# Designing a nanobody against a *Hexamita inflata* helicase: a design review

The target is an ATP-dependent DNA helicase from *Hexamita inflata*; the stretch used here may be only one domain of it. The binder is a nanobody of 114 residues. Each design is made from the best one so far, the incumbent, and compared with it. Every structure here is a computed model, and every stated effect on binding comes from a calculated estimate of the interface, not from a laboratory measurement.

Target sequence: MNKEELIEVQTAFKAFADKQNTIKLQLVHQLLLALGRPAAKTEIDQQSSAFGQLLTFDQFLTIYNLHGSDLSEELTGSLQPLVTESGIHIAQIRAVVTRFKINLDDDEVNELLREMNSDENGMVQLDKVVGVLMGK

Starting nanobody: QVQLQESGGGLVQAGGSLRLSCAASGSDFPILLMGWYRQAPGKQREFVAISFRGKARYAGSVKGRFTISRDNAKNTVYLQMNSLEPEDTAVYYCNVVTRRGSYWGQGTQVTVSA

The two are predicted to dock like this:
């Protein structure tokens, strides 16, 4: 998580927080949805109730980090214009990853790109790119 | 306390459009979140769209077809539903959230015929 994402999450949390800087259990799921973290309500309620009826920012952030955004559709949309008959060049994939994976350092980005196993011309197929980035 | 009044539901053929409205009134302000959920027969209520601090988020199944918008002066949220499909058939619920709690409308039926 980079500093910009952390500030956004903190600002959203603070908008709902009480004077003790906690949020009510009942609001956790809706705040996650507002931050682009689609998850099942029953799963969120289970995870949140382990902390109690009021959650601190650190507890909320723990749950926030357990759930991904709907990145598959966003990644596909950003990558599709770059697709050629030979796939997508690894340098273009790095540029997109940097914009979407805002909480990765250079070593983590390099590891993801290595997993894509580009061909001799630096090309990767779209389904492989999306699969690696979504952890599948 | 917040009272919600939904309108705009109805019957439409596949490929058609509808615009839902939900007006919030009462004493529990400011309203921090406004959103739409839906429940099809025999299924659990699911997230459709949410508006928060000028940003809109959508469920994957409606992204690109539905648009949430908000008129803060009227405390009213809208859902423009385009390219409707039979699987969009559901009762649609308006939701608003304040620091004190979450409030729900009574729902409006949307039916999309083949």
């Amino acid at each position: 998580m980079n500093k910009e994402e952390l500030i956004e999450v903190q600002t959203a949390f603070k908008a709902f927080a009480d004077k003790q800087n906690t949020i009510k259990l009942q609001l956790v799921h809706q705040l996650l949805l507002a931050l682009g973290r689609p998850a099942a309500k029953t799963e969120i309620d289970q995870q949140s109730s382990a902390f109690g009826q009021l959650l601190t920012f650190d507890q909320f952030l723990t749950i926030y980090n357990l759930h991904g955004s709907d990145l598959s559709e966003e990644l596909t949309g950003s990558l599709q214009p770059l697709v050629t008959e030979s796939g997508i060049h690894i340098a273009q994939i790095r540029a997109v990853v940097t914009r979407f994976k805002i909480n990765l350092d250079d070593d983590e980005v390099n590891e993801l790109l290595r997993e894509m196993n580009s061909d001799e011309n630096g090309m990767v197929q779209l389904d492989k790119v999306v699969g690696v980035l979504m952890g599948k | 306390q917040v009272q919600l009044q939904e309108s705009g539901g109805g019957l439409v053929q596949a490929g058609g459009s509808l615009r839902l409205s939900c007006a919030a009134s009462g004493s529990d302000f400011p309203i921090l979140l406004m959103g739409w959920y839906r429940q099809a027969p025999g299924k659990q209520r699911e997230f459709v769209a949410i508006s928060f601090r000028g940003k809109a988020r959508y469920a994957g199944s409606v992204k690109g077809r539905f648009t949430i918008s908000r008129d803060n002066a009227k405390n009213t949220v809208y859902l423009q539903m385009n390219s409707l499909e039979p699987e969009d058939t559901a009762v649609y619920y308006c939701n608003v959230v304040t620091r004190r709690g979450s409030y729900w409308g009574q729902g409006t039926q949307v039916t999309v015929s083949a």

Residues are numbered sequentially along each chain as shown, not by an antibody scheme.

The site on the target is mostly helical and largely greasy. Phe16 sits at its center, with Ala12, Ala15, Leu27, Leu31, Leu33 and Ala34 around it. Polar features are mixed in: Glu8 and Gln30 offer side chains, Lys24 lies in a loop, and the backbones of Ala15 and Ala34 are open to hydrogen bonds.

In the starting model, the nanobody covers this surface with all three CDRs. Leu32 and Leu33 of CDR1 rest on target Phe16, and Leu33 also reaches Gln30 and Ala34. In CDR2, Ile50 and Phe52 add nonpolar contacts, Lys55 forms a salt bridge with target Glu8, and Arg57 hydrogen-bonds to the backbone of Ala34. In CDR3, Asn95 hydrogen-bonds to target Gln30, Val97 touches Phe16, and Arg99 both lies against Phe16 and hydrogen-bonds to the backbone of Ala15. The framework contributes Phe47, against target Leu33, and Lys63, paired with Asp70.

## 1. Phe52→Leu

This edit in CDR2 is predicted to leave binding about where it was, so the starting design remains the incumbent. Phe52 lies against target Ala12, Phe16 and Ala34; Leu52 keeps Phe16 and Ala34 but gives up Ala12. Nearby, Arg99 trades its contacts with Phe16 and the Ala15 backbone for a hydrogen bond to the backbone of Ala17. A likely reason for the small effect is that leucine is still nonpolar, and so still suits a greasy patch.

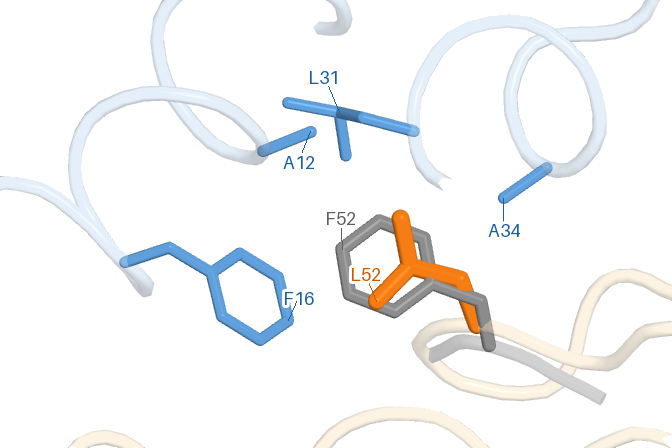
Phe52→Leu with the old binder laid onto the new pose, old side chain gray, new one orange, and target residues Ala12, Phe16, Leu31 and Ala34 blue. Dashes in these pictures mark polar contacts in a single prediction; the text follows the consensus of the predictions, so the two can differ.

## 2. Gly101→Ala

Adding a single methyl group in CDR3 makes no real difference by the model, and the incumbent stays. Gly101 only grazes target Leu27, and Ala101 does the same. The unchanged contact fits the unchanged prediction: alanine is small and nonpolar, so it probably asks little of the surface next to it.

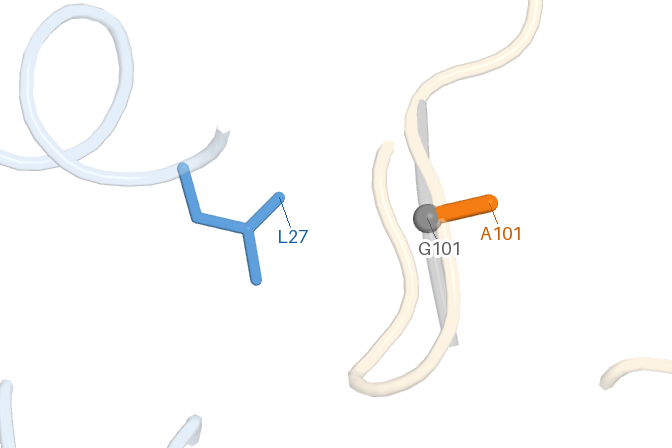
Gly101→Ala beside target residue Leu27.

## 3. Thr98→Ile

This CDR3 edit gives a poorer predicted binder, and the incumbent is kept. Thr98 has only a slight contact with target Leu27, and Ile98 has no lasting contact with the target at all. The larger change is around it: the modelled pose shifts, Leu33 loses Gln30, and Arg99 loses both Phe16 and its hydrogen bond to the Ala15 backbone. Swapping a polar side chain for a greasy one may disturb the loop, though the contacts do not show how.

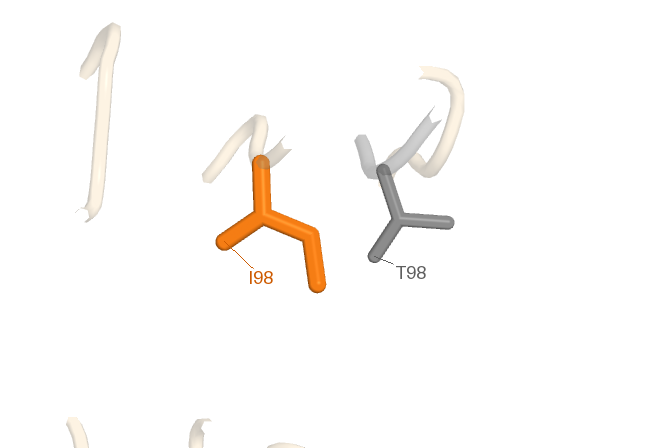
Thr98→Ile, with no target residue close enough to be drawn.

## 4. Arg99→Thr

The design with Thr99 is less likely to bind, by the model, and is not carried forward. In the incumbent, Arg99 does two jobs, lying against target Phe16 and hydrogen-bonding to the backbone of Ala15. With threonine the prediction does not settle on a trustworthy arrangement, so no new contacts can be read. Threonine is much shorter, and probably cannot do both jobs from the same place.

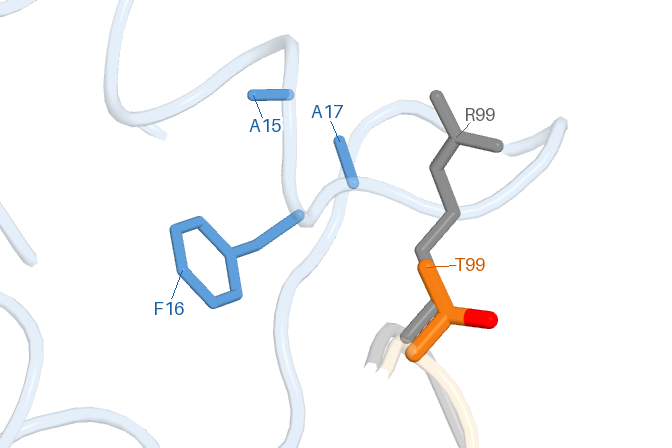
Arg99→Thr laid onto the earlier design's pose, with target residues Ala15, Phe16 and Ala17.

## 5. Arg57→Phe

Replacing this CDR2 arginine is predicted to diminish binding greatly, and the incumbent stands. Arg57 hydrogen-bonds to the backbone of target Ala34 and lies along Ala34, Leu35 and Gly36. The model offers no reliable placement for Phe57. Phenylalanine has bulk, but its side chain cannot form that hydrogen bond, which may be what this position needs.

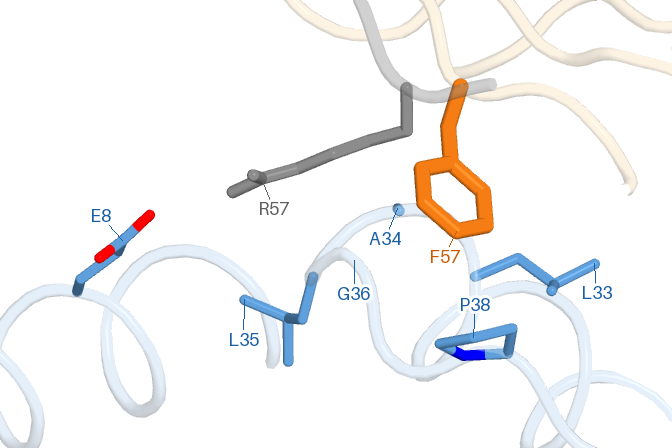
Arg57→Phe near target residues Glu8, Leu33, Ala34, Leu35, Gly36 and Pro38.

## 6. Arg57→Met

Methionine at the same position is also computed to be strongly unfavorable, leaving the incumbent unchanged. The contacts at stake are again the hydrogen bond to the Ala34 backbone and the packing along Ala34, Leu35 and Gly36, and again the new side chain cannot be placed with confidence. Methionine is long and flexible but uncharged and unable to donate a hydrogen bond, so length alone does not seem to be enough.

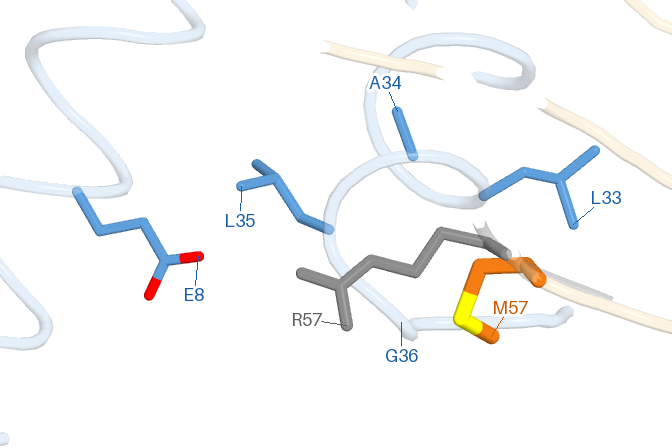
Arg57→Met near target residues Glu8, Leu33, Ala34, Leu35 and Gly36.

## 7. Phe52→Trp + Arg99→Thr + Gly101→Leu

Together these three edits make a far poorer predicted binder, and none is kept. They alter the Phe52 contacts with target Ala12, Phe16 and Ala34, the two roles of Arg99, and the light touch of Gly101 on Leu27. No dependable pose emerges for any of the new side chains. Thr99 is already predicted to be harmful alone, so it may contribute here, but the shares of Trp52 and Leu101 cannot be separated.

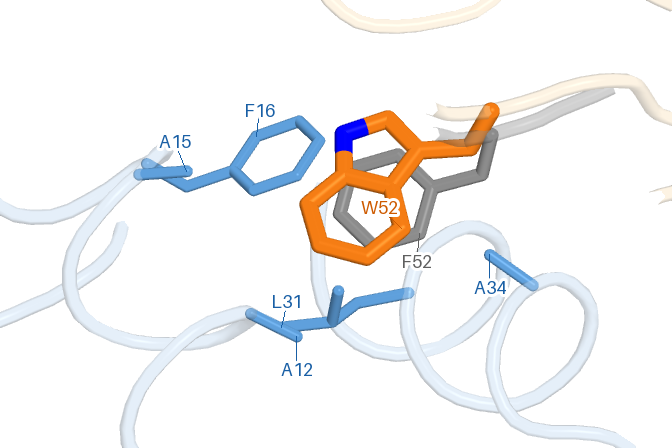
Phe52→Trp laid onto the earlier design's pose, with target residues Ala12, Ala15, Phe16, Leu31 and Ala34.

## 8. Leu32→Ile + Asn95→Asp + Arg99→Ile

This combination is predicted to weaken binding, and the incumbent remains. The residues replaced are Leu32, which rests on target Phe16; Asn95, which hydrogen-bonds to Gln30; and Arg99, which serves Phe16 and the Ala15 backbone. The variant's interface is too uncertain to read. Ile99 cannot make a side-chain hydrogen bond, which may be part of the cost, but the design does not isolate any one edit.

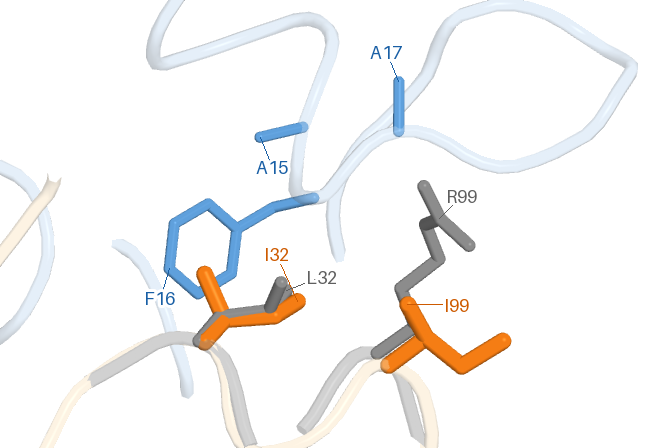
Arg99→Ile and Leu32→Ile laid onto the earlier design's pose, with target residues Ala15, Phe16 and Ala17.

## 9. Ile50→Met + Arg57→Glu + Asn95→Ser

By the model, this trio is much less likely to bind, and it is set aside. It replaces Ile50, which lies on target Leu33 and Ala34, along with Arg57 and its Ala34 backbone hydrogen bond, and Asn95 with its link to Gln30. None of the new side chains has a credible placement. Glu57 reverses the charge at a position where two other replacements are also predicted to do badly, so it is a plausible contributor; Met50 and Ser95 remain untested on their own.

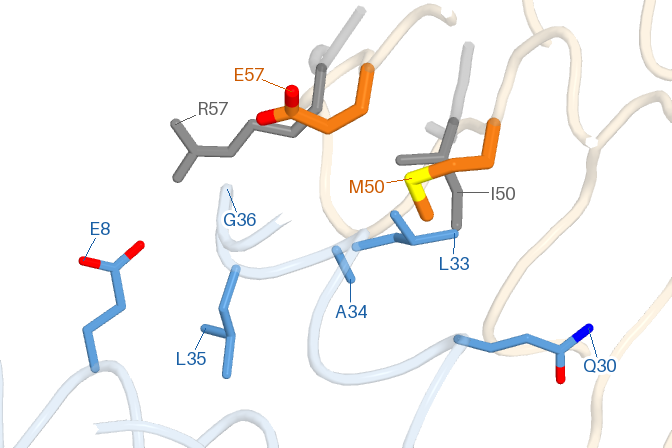
Arg57→Glu and Ile50→Met near target residues Glu8, Gln30, Leu33, Ala34, Leu35 and Gly36.

## 10. Leu32→Phe

A larger ring in CDR1 is computed to be highly unfavorable, and Leu32 stays in the incumbent. Leu32 rests directly on target Phe16. Phe32 is equally nonpolar, yet the model cannot place it with any assurance. The extra size of the aromatic ring is the likeliest problem, since greasy character is preserved.

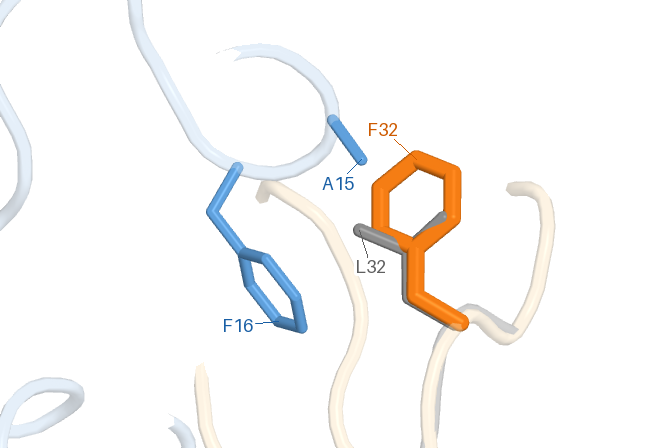
Leu32→Phe laid onto the earlier design's pose, with target residues Ala15 and Phe16.

## 11. Ser102→His

Histidine near the end of CDR3 gives a poorer predicted binder, so the incumbent is unchanged. Ser102 makes only marginal contact with target Gln30, and the pose around His102 is not firm enough to interpret. So slight a contact does not explain the loss; the much larger side chain may simply be hard to fit here.

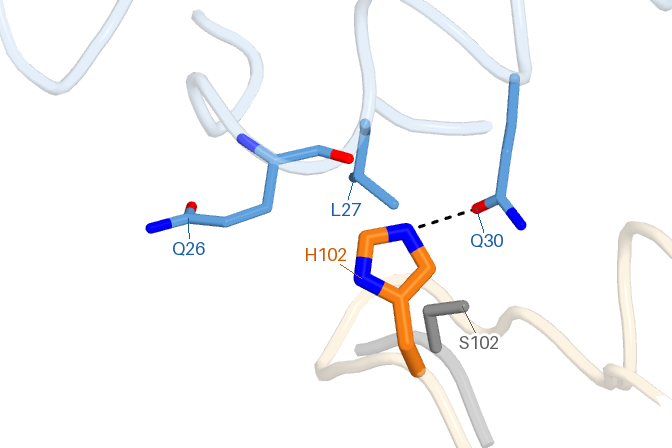
Ser102→His near target residues Gln26, Leu27 and Gln30.

## 12. Leu33→Ile

This CDR1 edit is predicted to boost binding, and the design with Ile33 becomes the incumbent. Leu33 touches target Phe16, Gln30 and Ala34, while Ile33 keeps Phe16 and Ala34 and drops Gln30. The contact list therefore shrinks and does not account for the gain. Isoleucine is the same size and just as greasy, but branches closer to the backbone, and that shape may suit the spot better.

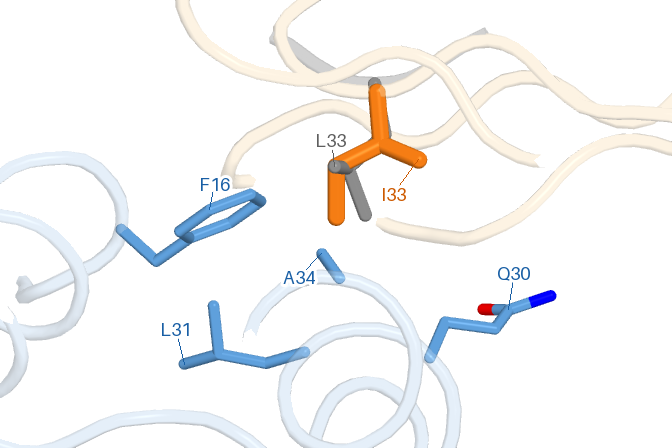
Leu33→Ile near target residues Phe16, Gln30, Leu31 and Ala34.

## 13. Ile33→Phe

Putting phenylalanine at the same position is predicted to be severely damaging, and Ile33 is retained. Ile33 sits against target Phe16 and Ala34; for Phe33 the model gives no arrangement worth trusting. Both side chains are nonpolar, so the difference probably lies in the size of the ring.

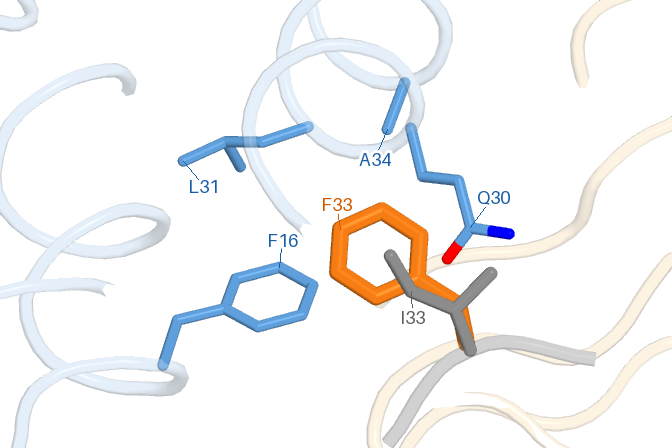
Ile33→Phe near target residues Phe16, Gln30, Leu31 and Ala34.

## 14. Arg100→Glu

Reversing the charge here in CDR3 makes a better predicted binder, and Glu100 joins Ile33 in the incumbent. The backbone of Arg100 hydrogen-bonds to target Lys24 and Gln26. Glu100 keeps the backbone bond to Lys24, loses the one to Gln26, and adds a side-chain salt bridge with Lys24. Elsewhere, Arg53 gains contact with Thr11 while Arg99 loses its hydrogen bond to the Ala15 backbone. The probable reason for the gain is charge: glutamate attracts a lysine that arginine would repel.

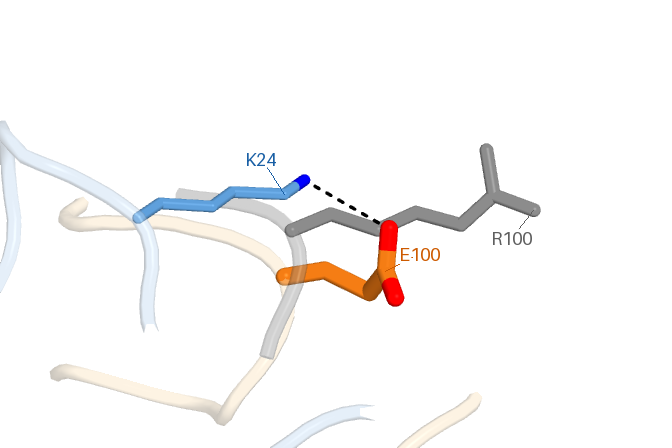
Arg100→Glu beside target residue Lys24.

## 15. Asn95→Ser + Val97→Leu + Gly101→Ala

These three CDR3 edits together are more likely to bind, by the model, and all are carried forward. Ser95 preserves the hydrogen bond to target Gln30. Leu97 keeps Val97's contacts with Phe16 and Gln30 and adds Leu27, while Ala101 still only brushes Gln26 and Leu27. Around them, Ile33 gains Leu31, Tyr37 gains a hydrogen bond to Gln30, and the Ser102 backbone gains one to Gln26; Arg53 loses Thr11. Leucine's greater nonpolar reach may help, but the credit belongs to the set. Ala101 alone made little difference in the starting design.

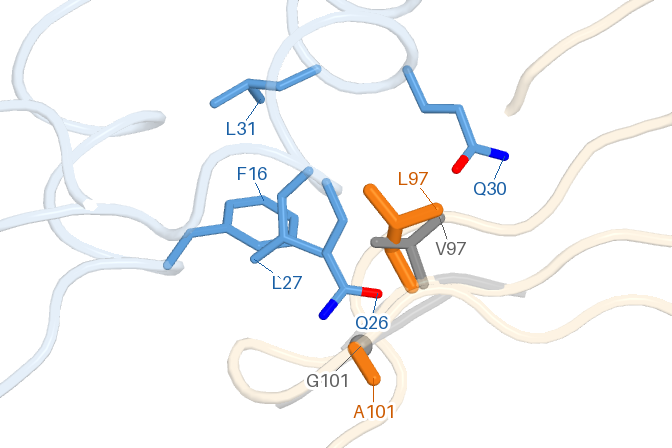
Val97→Leu and Gly101→Ala near target residues Phe16, Gln26, Leu27, Gln30 and Leu31.

## 16. Ile33→Phe + Ile50→Ser + Ser95→Thr

This set is predicted to diminish binding sharply, and the incumbent holds. Ile33 rests on target Phe16, Leu31 and Ala34, Ile50 on Leu33 and Ala34, and Ser95 hydrogen-bonds to Gln30. The replacements leave no interface that can be read with confidence. Phe33 is a likely contributor, given its poor prediction alone, and Ser50 puts a small polar group where a greasy one sat, but the effects are not separated.

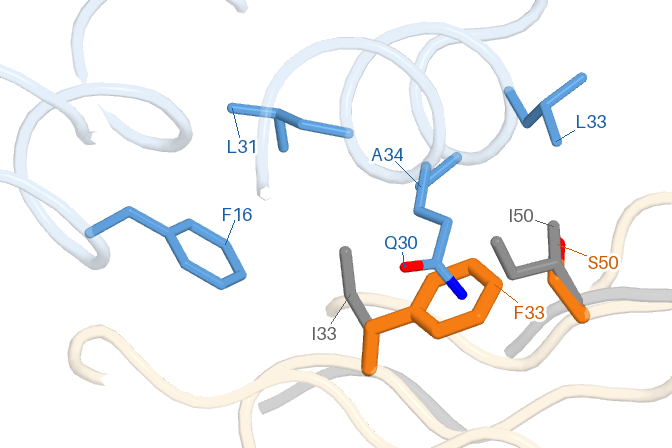
Ile33→Phe and Ile50→Ser laid onto the earlier design's pose, with target residues Phe16, Gln30, Leu31, Leu33 and Ala34.

## 17. Ile33→Phe

Phenylalanine alone, now beside the edited CDR3, is computed to be far less favorable than Ile33, and the incumbent is unchanged. Here the contacts can be read: Phe33 gives up target Phe16 and Leu31, keeps Ala34 and picks up Gln30, while Arg53 regains Thr11. The bulkier ring seems to trade nonpolar partners for a polar one, which may explain part of the loss.

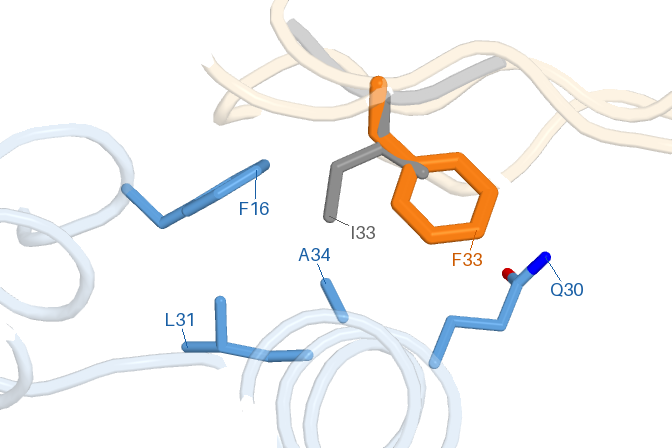
Ile33→Phe near target residues Phe16, Gln30, Leu31 and Ala34.

## The best design

The best design is the one reached with Asn95→Ser + Val97→Leu + Gly101→Ala, which also carries Leu33→Ile and Arg100→Glu. It is predicted to bind far better than the starting nanobody, with moderate confidence in its modelled interface.

Best design: QVQLQESGGGLVQAGGSLRLSCAASGSDFPILIMGWYRQAPGKQREFVAISFRGKARYAGSVKGRFTISRDNAKNTVYLQMNSLEPEDTAVYYCSVLTREASYWGQGTQVTVSA

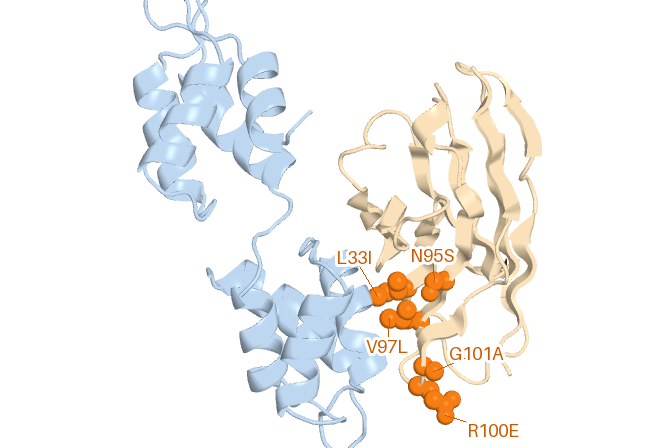
The whole complex, target pale blue and binder pale orange, with the side chains that differ from the start as orange spheres.

## What this target wants from a binder

The predictions favor a compact, greasy center built around target Phe16. Binder position 33 is best as isoleucine, and phenylalanine is predicted to do badly there in every design that includes it. Position 32 favors leucine over phenylalanine. Position 52 tolerates phenylalanine or leucine, while tryptophan appears only in a failed combination. Leucine at 97 looks promising for reaching Phe16 and Leu27, though it is tested only alongside other edits.

Around that center, specific polar contacts matter. Arginine at 57 is the clearest requirement: phenylalanine and methionine both give large predicted losses, and glutamate appears only in a poor combination. Arginine at 99 is favored over threonine, although its hydrogen bond to the Ala15 backbone is absent from the best model. Position 95 works with asparagine or serine, both able to hydrogen-bond to Gln30. A negative charge at 100 suits Lys24, although in the best model only the backbone hydrogen bond between them remains.

What to avoid, by the same predictions, is added aromatic bulk in CDR1, loss of the arginine at 57, and casual changes to CDR3 residues that hardly touch the target. Isoleucine at 98 and histidine at 102 are both predicted to hurt, while alanine at 101 is accepted.